Mutating an antibody against an integron gene cassette protein

The target is an integron gene cassette protein from Pseudomonadota: MPITPDQNQILAFAVYELRLLLAGHLGSNSQGDPSVRTAAHLAYALHNQALAVLEGKSFDPVQAVEAIAGVDKRFGENFLQQLSEAVNRAV

The starting binder is an antibody Fv: VH: EVQLVESGGGVVQPGGSLRLSCVASGFTSDDYDTNWVRQAPGKGLEWVAFVQDFADQKYYAESVRGRFTISRDDSKNTVFLQMDSLRPEDTAIYYCAKVYPFFPGPDNDDASTHWGQGTLVTVSS VL: QSALTQPASVSGSPGQSITISCTGTSSGSIFLFEVSWYRQHPGEAPKAIIFDANKRPSGISNRFSGSKFGNTASLTISGLQAEDEADYYCAAPGAYEGMLFGGGTKVTVL

A model of the two together, with the target as the first chain:
């Protein structure tokens, strides 16, 4: 029987592929568009967790949050706050 | 021209400690991931640990978890491997390798992996 | 135990083409999207010869080519020369591992 990916696998694959696509638009000297660099780093920050989902291994939410915090610190963003607000609105 | 230089290897008794350094120069980007890779005499390459430079995320091989710690000092372009509770099976040449996790268009050479020359660690009585 | 399986050795005569395989293990899917290949001459550090499955770093001869299909990646060396005699490793990232290596392939030029 064919295996149908679940929603977590589909979302994890999208994150993984977005990282690869965005990586093709960064320069060797890191002088690419700041928005593209931020997006690439956000996708890469989650790529280990995306791979874990695709490999059927445990997702580690603590490491995922810490990785996003690294992106926030590096680029002056507030993605963690935005995540918290989005989750609270869904409740 | 990019260069990686490992140092800090030596001879130590079982249960001892060593701290390896990997000093980077000539790199134009700070987005590299730094890996430690070891090779026991006559054996293949074995991944040990890595750190994502931008996010400070750290991962370890099961064989070294709890004994080895990777860290970095951005002000000196240096990544460290602190090795505690050393065992004879940790005897190897230890390489640092920088992997660029992104690749730009067709002309970018920085997308390849860069290796240092290695530093020898011998754990014996 | 390597997560990636390579033949222990491959040999060829000068001028021939050889191919080295790299296959993910059945204990978990190893995604070869970003497979890389490294050459190591005796007593030297490894050197990257292929990244991202089929791309060559600057300075690497076009005699080296890479490909992938399904769960298998391949390195092909055309026009085999004496200096190609070395150990060759494939590698790919894992979920919590930066570089998962194959066991290595010793290439002998006859």

Heavy and light chain residues carry the prefixes H: and L:, and target residues have none. Numbering is sequential along each chain, not an antibody scheme. All structures and binding outcomes here are computed predictions, not measurements.

The site is mostly helical. The heavy chain surrounds His41 and Tyr44 and pairs aspartates with Arg37 and Arg74. The light chain runs from Tyr16 across to Glu55 and the loop beyond, and both chains reach Asn48. Each mutant is compared with the baseline, the best design so far.

Does glycine in place of H:Gln52 strengthen predicted binding? No, it gets far weaker. This CDR-H2 glutamine rests against Tyr44 and hydrogen bonds to Asn48. Glycine has no side chain for either job and may also loosen the loop, which could explain why the mutant finds no reliable binding position.

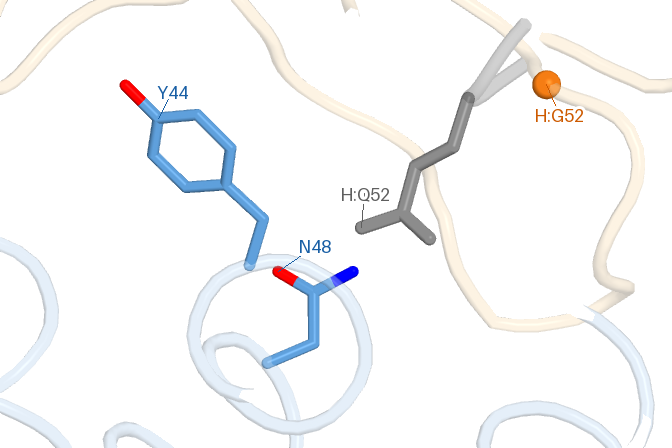
Glycine in place of H:Gln52 near Tyr44 and Asn48, with the old side chain gray, the new one orange and target residues blue. Dashes in these pictures mark polar contacts in a single prediction; some don't hold up in repeat predictions, and the text doesn't count them.

Is isoleucine in place of H:Asp33, with arginine in place of H:Pro101, harmful or helpful to the modelled complex? Very harmful. Both original residues lie against Tyr44. The CDR-H1 aspartate also hydrogen bonds to it, and the CDR-H3 proline's backbone bonds to Arg19. Isoleucine cannot supply the aspartate's bond, while arginine brings bulk and positive charge near Arg19. Either might be why the complex no longer takes a convincing shape.

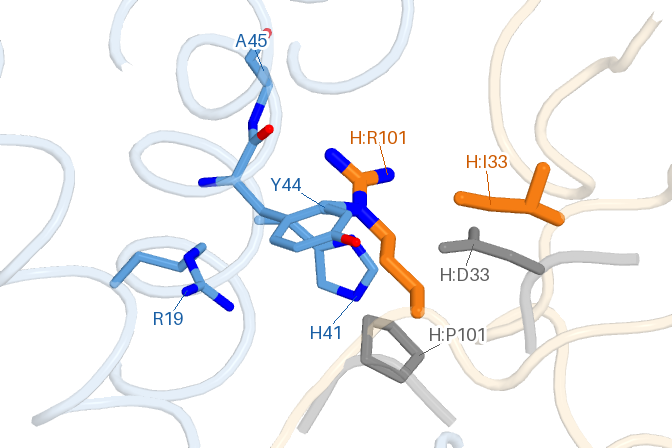
Isoleucine at H:33 and arginine at H:101, with Arg19, His41, Tyr44 and Ala45.

Does the mutant with glycine in place of H:Phe102 and asparagine in place of L:Phe33 show enhanced predicted affinity over the baseline? No, it is comparable. The CDR-H3 ring nestles among Ala23, Leu26, Ala40, His41 and Tyr44, and the CDR-L1 ring leans on Tyr16. Their replacements only graze the target. New hydrogen bonds from H:Asp31 and H:Tyr100 to the backbone of Gly27 and Leu26, respectively, may compensate.

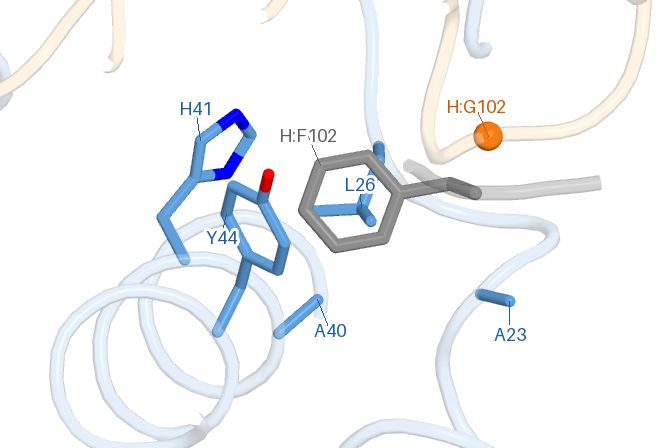
Glycine in place of H:Phe102, with Ala23, Leu26, Ala40, His41 and Tyr44.

Should serine in place of H:Thr28, with threonine in place of H:Phe102, be considered a gain-of-binding mutant? No, it is predicted to lose binding, and its placement becomes uncertain. H:Thr28 only brushes Asn29, so the larger change is at H:102. Losing the ring seems an incomplete explanation, since glycine was tolerated there. Perhaps branched, polar threonine neither fills the largely nonpolar hollow nor lets the loop adjust.

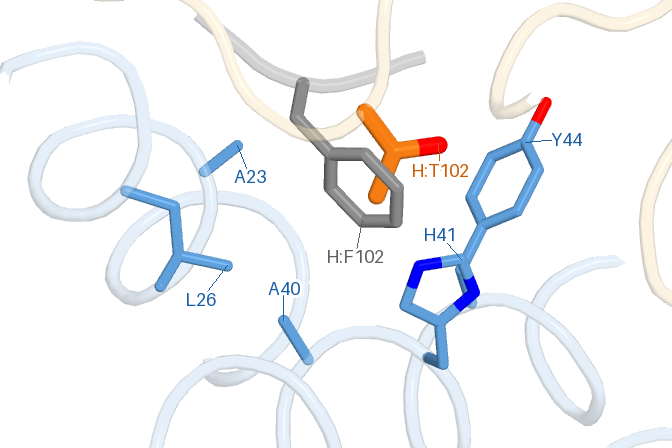
Threonine in place of H:Phe102, with Ala23, Leu26, Ala40, His41 and Tyr44.

Is the binder improved by asparagine in place of L:Ser29? It appears not; predicted binding hardly changes. Both residues merely skim Glu55 from CDR-L1, so the new amide gains no firm partner. Elsewhere, the hydrogen bond to Gln63 passes from H:Tyr59 to the backbone of H:Lys58.

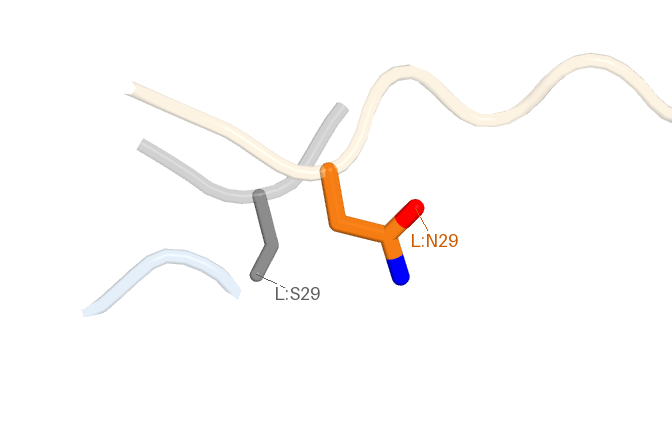
Asparagine in place of L:Ser29, with no target residue close enough to draw.

With glycine in place of L:Ser29, does the binder become less sticky? No, it is predicted to be about equally sticky. The faint contact with Glu55 persists, suggesting that the serine hydroxyl adds little. H:Phe103 settles against Leu20, while L:Glu97 comes close to the like-charged Glu55.

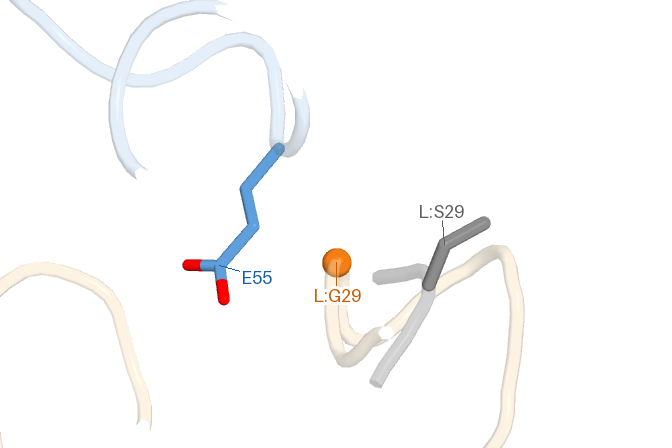
Glycine in place of L:Ser29, beside Glu55.

Does serine in place of H:Thr28, with aspartate in place of H:Asn108, strengthen binding? No, predicted binding stays about the same. Serine brushes Asn29 as threonine did, and the CDR-H3 aspartate gives up a marginal contact with the target's Ser28. Since serine is tolerated here, threonine at H:102 looks the likelier cause of the earlier loss.

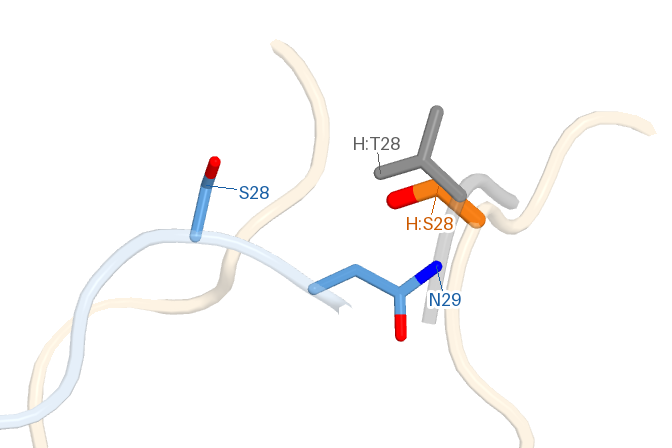
Serine in place of H:Thr28, near the target's Ser28 and Asn29.

Is histidine in place of L:Gly94 harmful or helpful? Neither; it is roughly neutral in the prediction. The CDR-L3 glycine has little contact with the target, whereas histidine lies against Glu55 and hydrogen bonds to it and Lys57. L:Tyr96 gains bonds too. The contacts do not explain the lack of benefit, though such bonds may simply replace ones made with water.

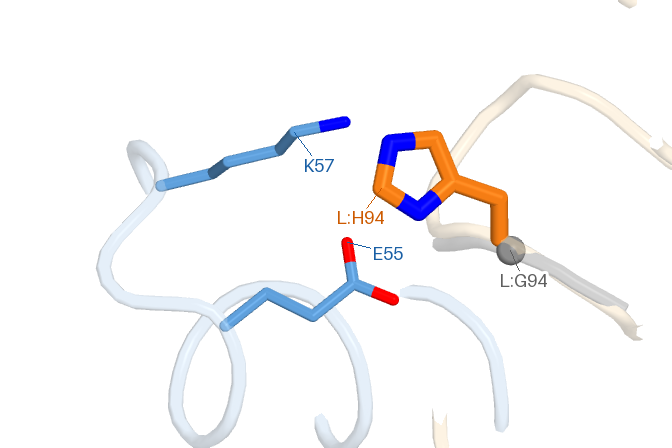
Histidine in place of L:Gly94, with Glu55 and Lys57.

Does tyrosine in place of L:Ser29 give enhanced affinity? No, computed affinity is comparable. The ring reaches nonpolar Leu54, while L:Glu34 loses its contact with Leu20. With small, polar and aromatic residues all faring alike, L:29 seems peripheral.

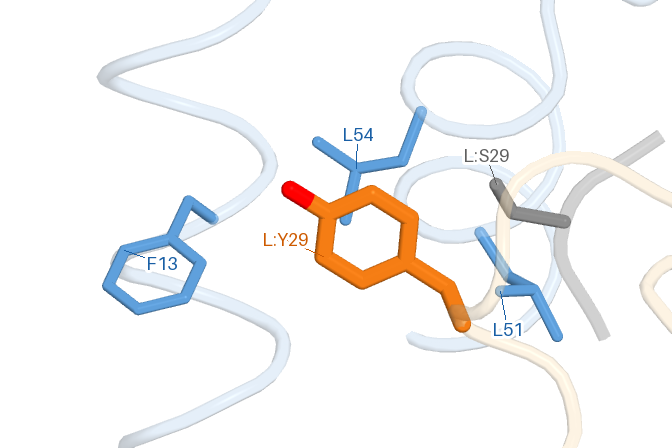
Tyrosine in place of L:Ser29 near Phe13, Leu51 and Leu54, with the old binder overlaid on the new pose.

Should valine in place of H:Pro101, with glycine in place of L:Ala95, be considered a gain-of-binding mutant? Yes, the predicted gain is large, and both mutations enter the baseline. Valine stays against Tyr44 but drops proline's backbone bond to Arg19. In CDR-L3, glycine keeps the backbone bond to Asn48 and gives up alanine's contacts with Leu51, Ala52 and Glu55.

Farther away, H:Asp30 closes in on Arg74 as H:Asp31 lets go of it, H:Ala55 meets Gly70, and H:Lys58 takes over the bond to Gln63. Both mutations allow more backbone freedom, which may let the antibody seat itself better, but neither can be credited alone.

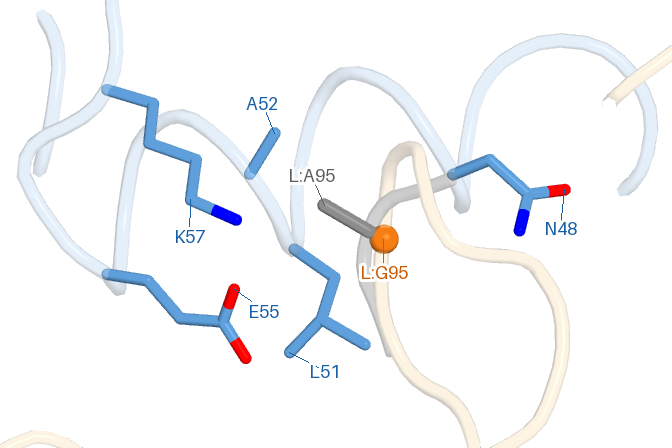
Glycine in place of L:Ala95, with Asn48, Leu51, Ala52, Glu55 and Lys57.

Is the binder improved by glutamate in place of H:Gln57? It appears not; predicted binding worsens sharply. The CDR-H2 glutamine lies along Glu66 and Ala67 and hydrogen bonds to the Glu66 backbone. Glutamate has nearly the same shape, but cannot donate that bond and puts negative charge beside an acidic residue. That plausibly explains why no dependable complex emerges.

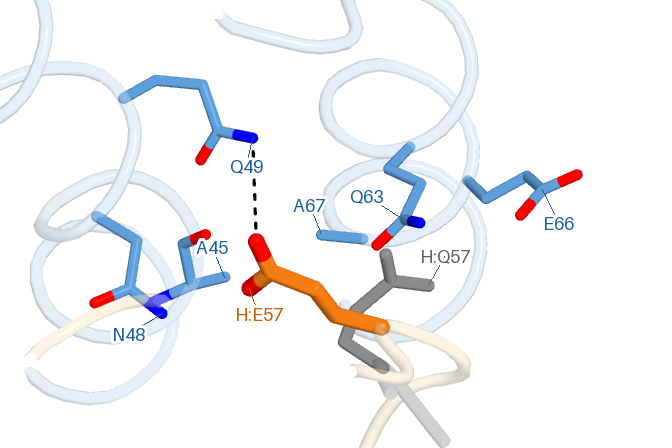
Glutamate in place of H:Gln57, with target residues including Gln63, Glu66 and Ala67.

With asparagine in place of H:Tyr100 and phenylalanine in place of L:Ile30, does the binder become less sticky? Yes, it is predicted to be less sticky. The CDR-H3 tyrosine rests on the target's Ser28 and bonds to its backbone, while the shorter asparagine makes no lasting contact. In CDR-L1, phenylalanine turns a glancing contact with Tyr16 into packing against Phe13, Tyr16 and Leu54. The lost tyrosine may outweigh this, or the new ring may itself be unhelpful.

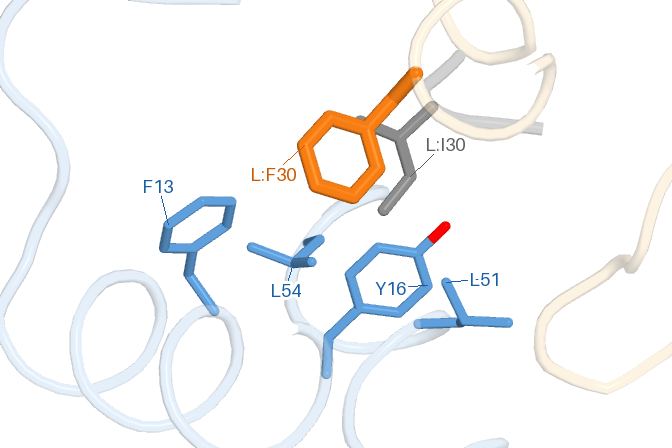
Phenylalanine in place of L:Ile30, with Phe13, Tyr16, Leu51 and Leu54.

Does isoleucine in place of H:Val101 strengthen binding? Yes, predicted binding is stronger, and this mutant becomes the baseline. Both residues press against Tyr44, and no new partner appears. Isoleucine keeps valine's branched, nonpolar character and adds a carbon, which probably gives a snugger fit against the ring.

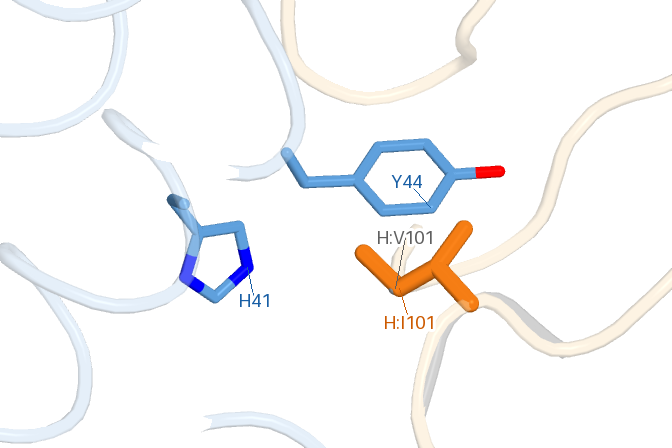
Isoleucine in place of H:Val101, with His41 and Tyr44.

Is valine in place of H:Tyr59, with arginine in place of L:Gly94, harmful or helpful? Very harmful, according to the prediction. The CDR-H2 tyrosine spans Asn48 and Gln63, whereas valine scarcely reaches Asn48. Arginine gains a salt bridge to Glu55, but H:Gln52 loses its bond to Asn48 and H:Gln57 comes away from Glu66. Since histidine was tolerated at L:94, I suspect the missing tyrosine, although arginine is not ruled out.

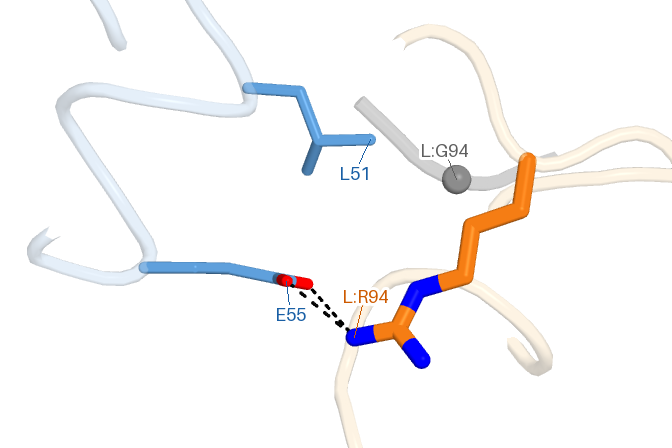
Arginine in place of L:Gly94, with Leu51 and Glu55.

Does lysine in place of L:Phe33 give enhanced affinity? No, predicted affinity is comparable. The ring's contact with Tyr16 disappears and lysine finds no steady partner, while H:Asn108 gains a hydrogen bond to the target's Ser28. As with the earlier asparagine, this phenylalanine looks dispensable.

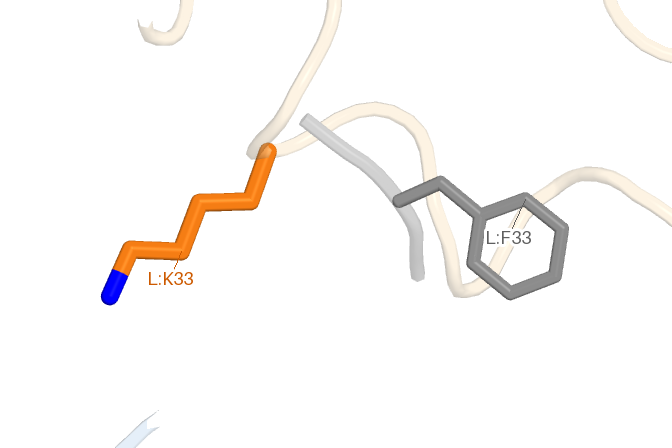
Lysine in place of L:Phe33, with the old binder overlaid on the new pose and no target residue close enough to draw.

Should asparagine in place of L:Pro93 be considered a gain-of-binding mutation? No, its predicted effect is neutral. The CDR-L3 proline just grazes Leu51, while asparagine sits against it and hydrogen bonds to His47. L:Glu97 also forms a salt bridge with Lys57. These gains may be cancelled by the bonds lost from H:Gln52 and L:Gly95 to Asn48, and from H:Lys58 to Gln63.

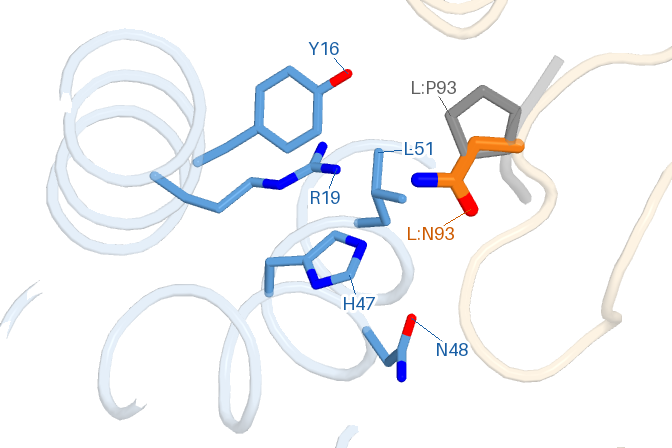
Asparagine in place of L:Pro93, with Tyr16, Arg19, His47, Asn48 and Leu51.

The best design carries isoleucine in place of H:Pro101 and glycine in place of L:Ala95. Its interface is modelled with confidence, and it is predicted to bind far better than the start: VH: EVQLVESGGGVVQPGGSLRLSCVASGFTSDDYDTNWVRQAPGKGLEWVAFVQDFADQKYYAESVRGRFTISRDDSKNTVFLQMDSLRPEDTAIYYCAKVYIFFPGPDNDDASTHWGQGTLVTVSS VL: QSALTQPASVSGSPGQSITISCTGTSSGSIFLFEVSWYRQHPGEAPKAIIFDANKRPSGISNRFSGSKFGNTASLTISGLQAEDEADYYCAAPGGYEGMLFGGGTKVTVL

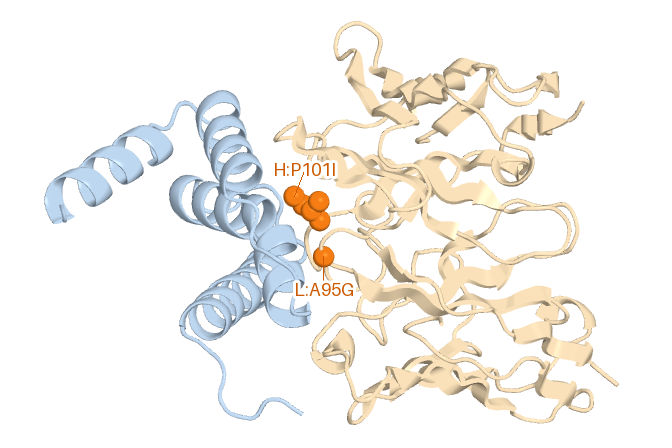
The final complex, with the target pale blue, the binder pale orange and the side chains that differ from the start as orange spheres.

What does this target want? The predictions favor a heavy chain fitted closely around Tyr44 and Asn48, with a branched nonpolar residue at H:101, preferably isoleucine, and glutamine at H:52. They also favor neutral, hydrogen-donating glutamine at H:57 beside Glu66. Paired mutations suggest, less firmly, keeping H:Asp33, H:Tyr59 and H:Tyr100 and using glycine at L:95. H:Asp30 and H:Asp31 meet the target's arginines, H:Phe54 covers His41 and Tyr44, and L:Tyr96 reaches Gln49 and the Ser58 loop, though none of these was mutated.

The predictions argue against glycine at H:52 and negative charge at H:57, and they counsel caution with arginine at H:101 and threonine at H:102. L:29 and L:33 tolerate varied side chains, and extra polar contacts from L:93 or L:94 bring no predicted gain. A new contact at the edge seems worth little if it disturbs the fit at the center.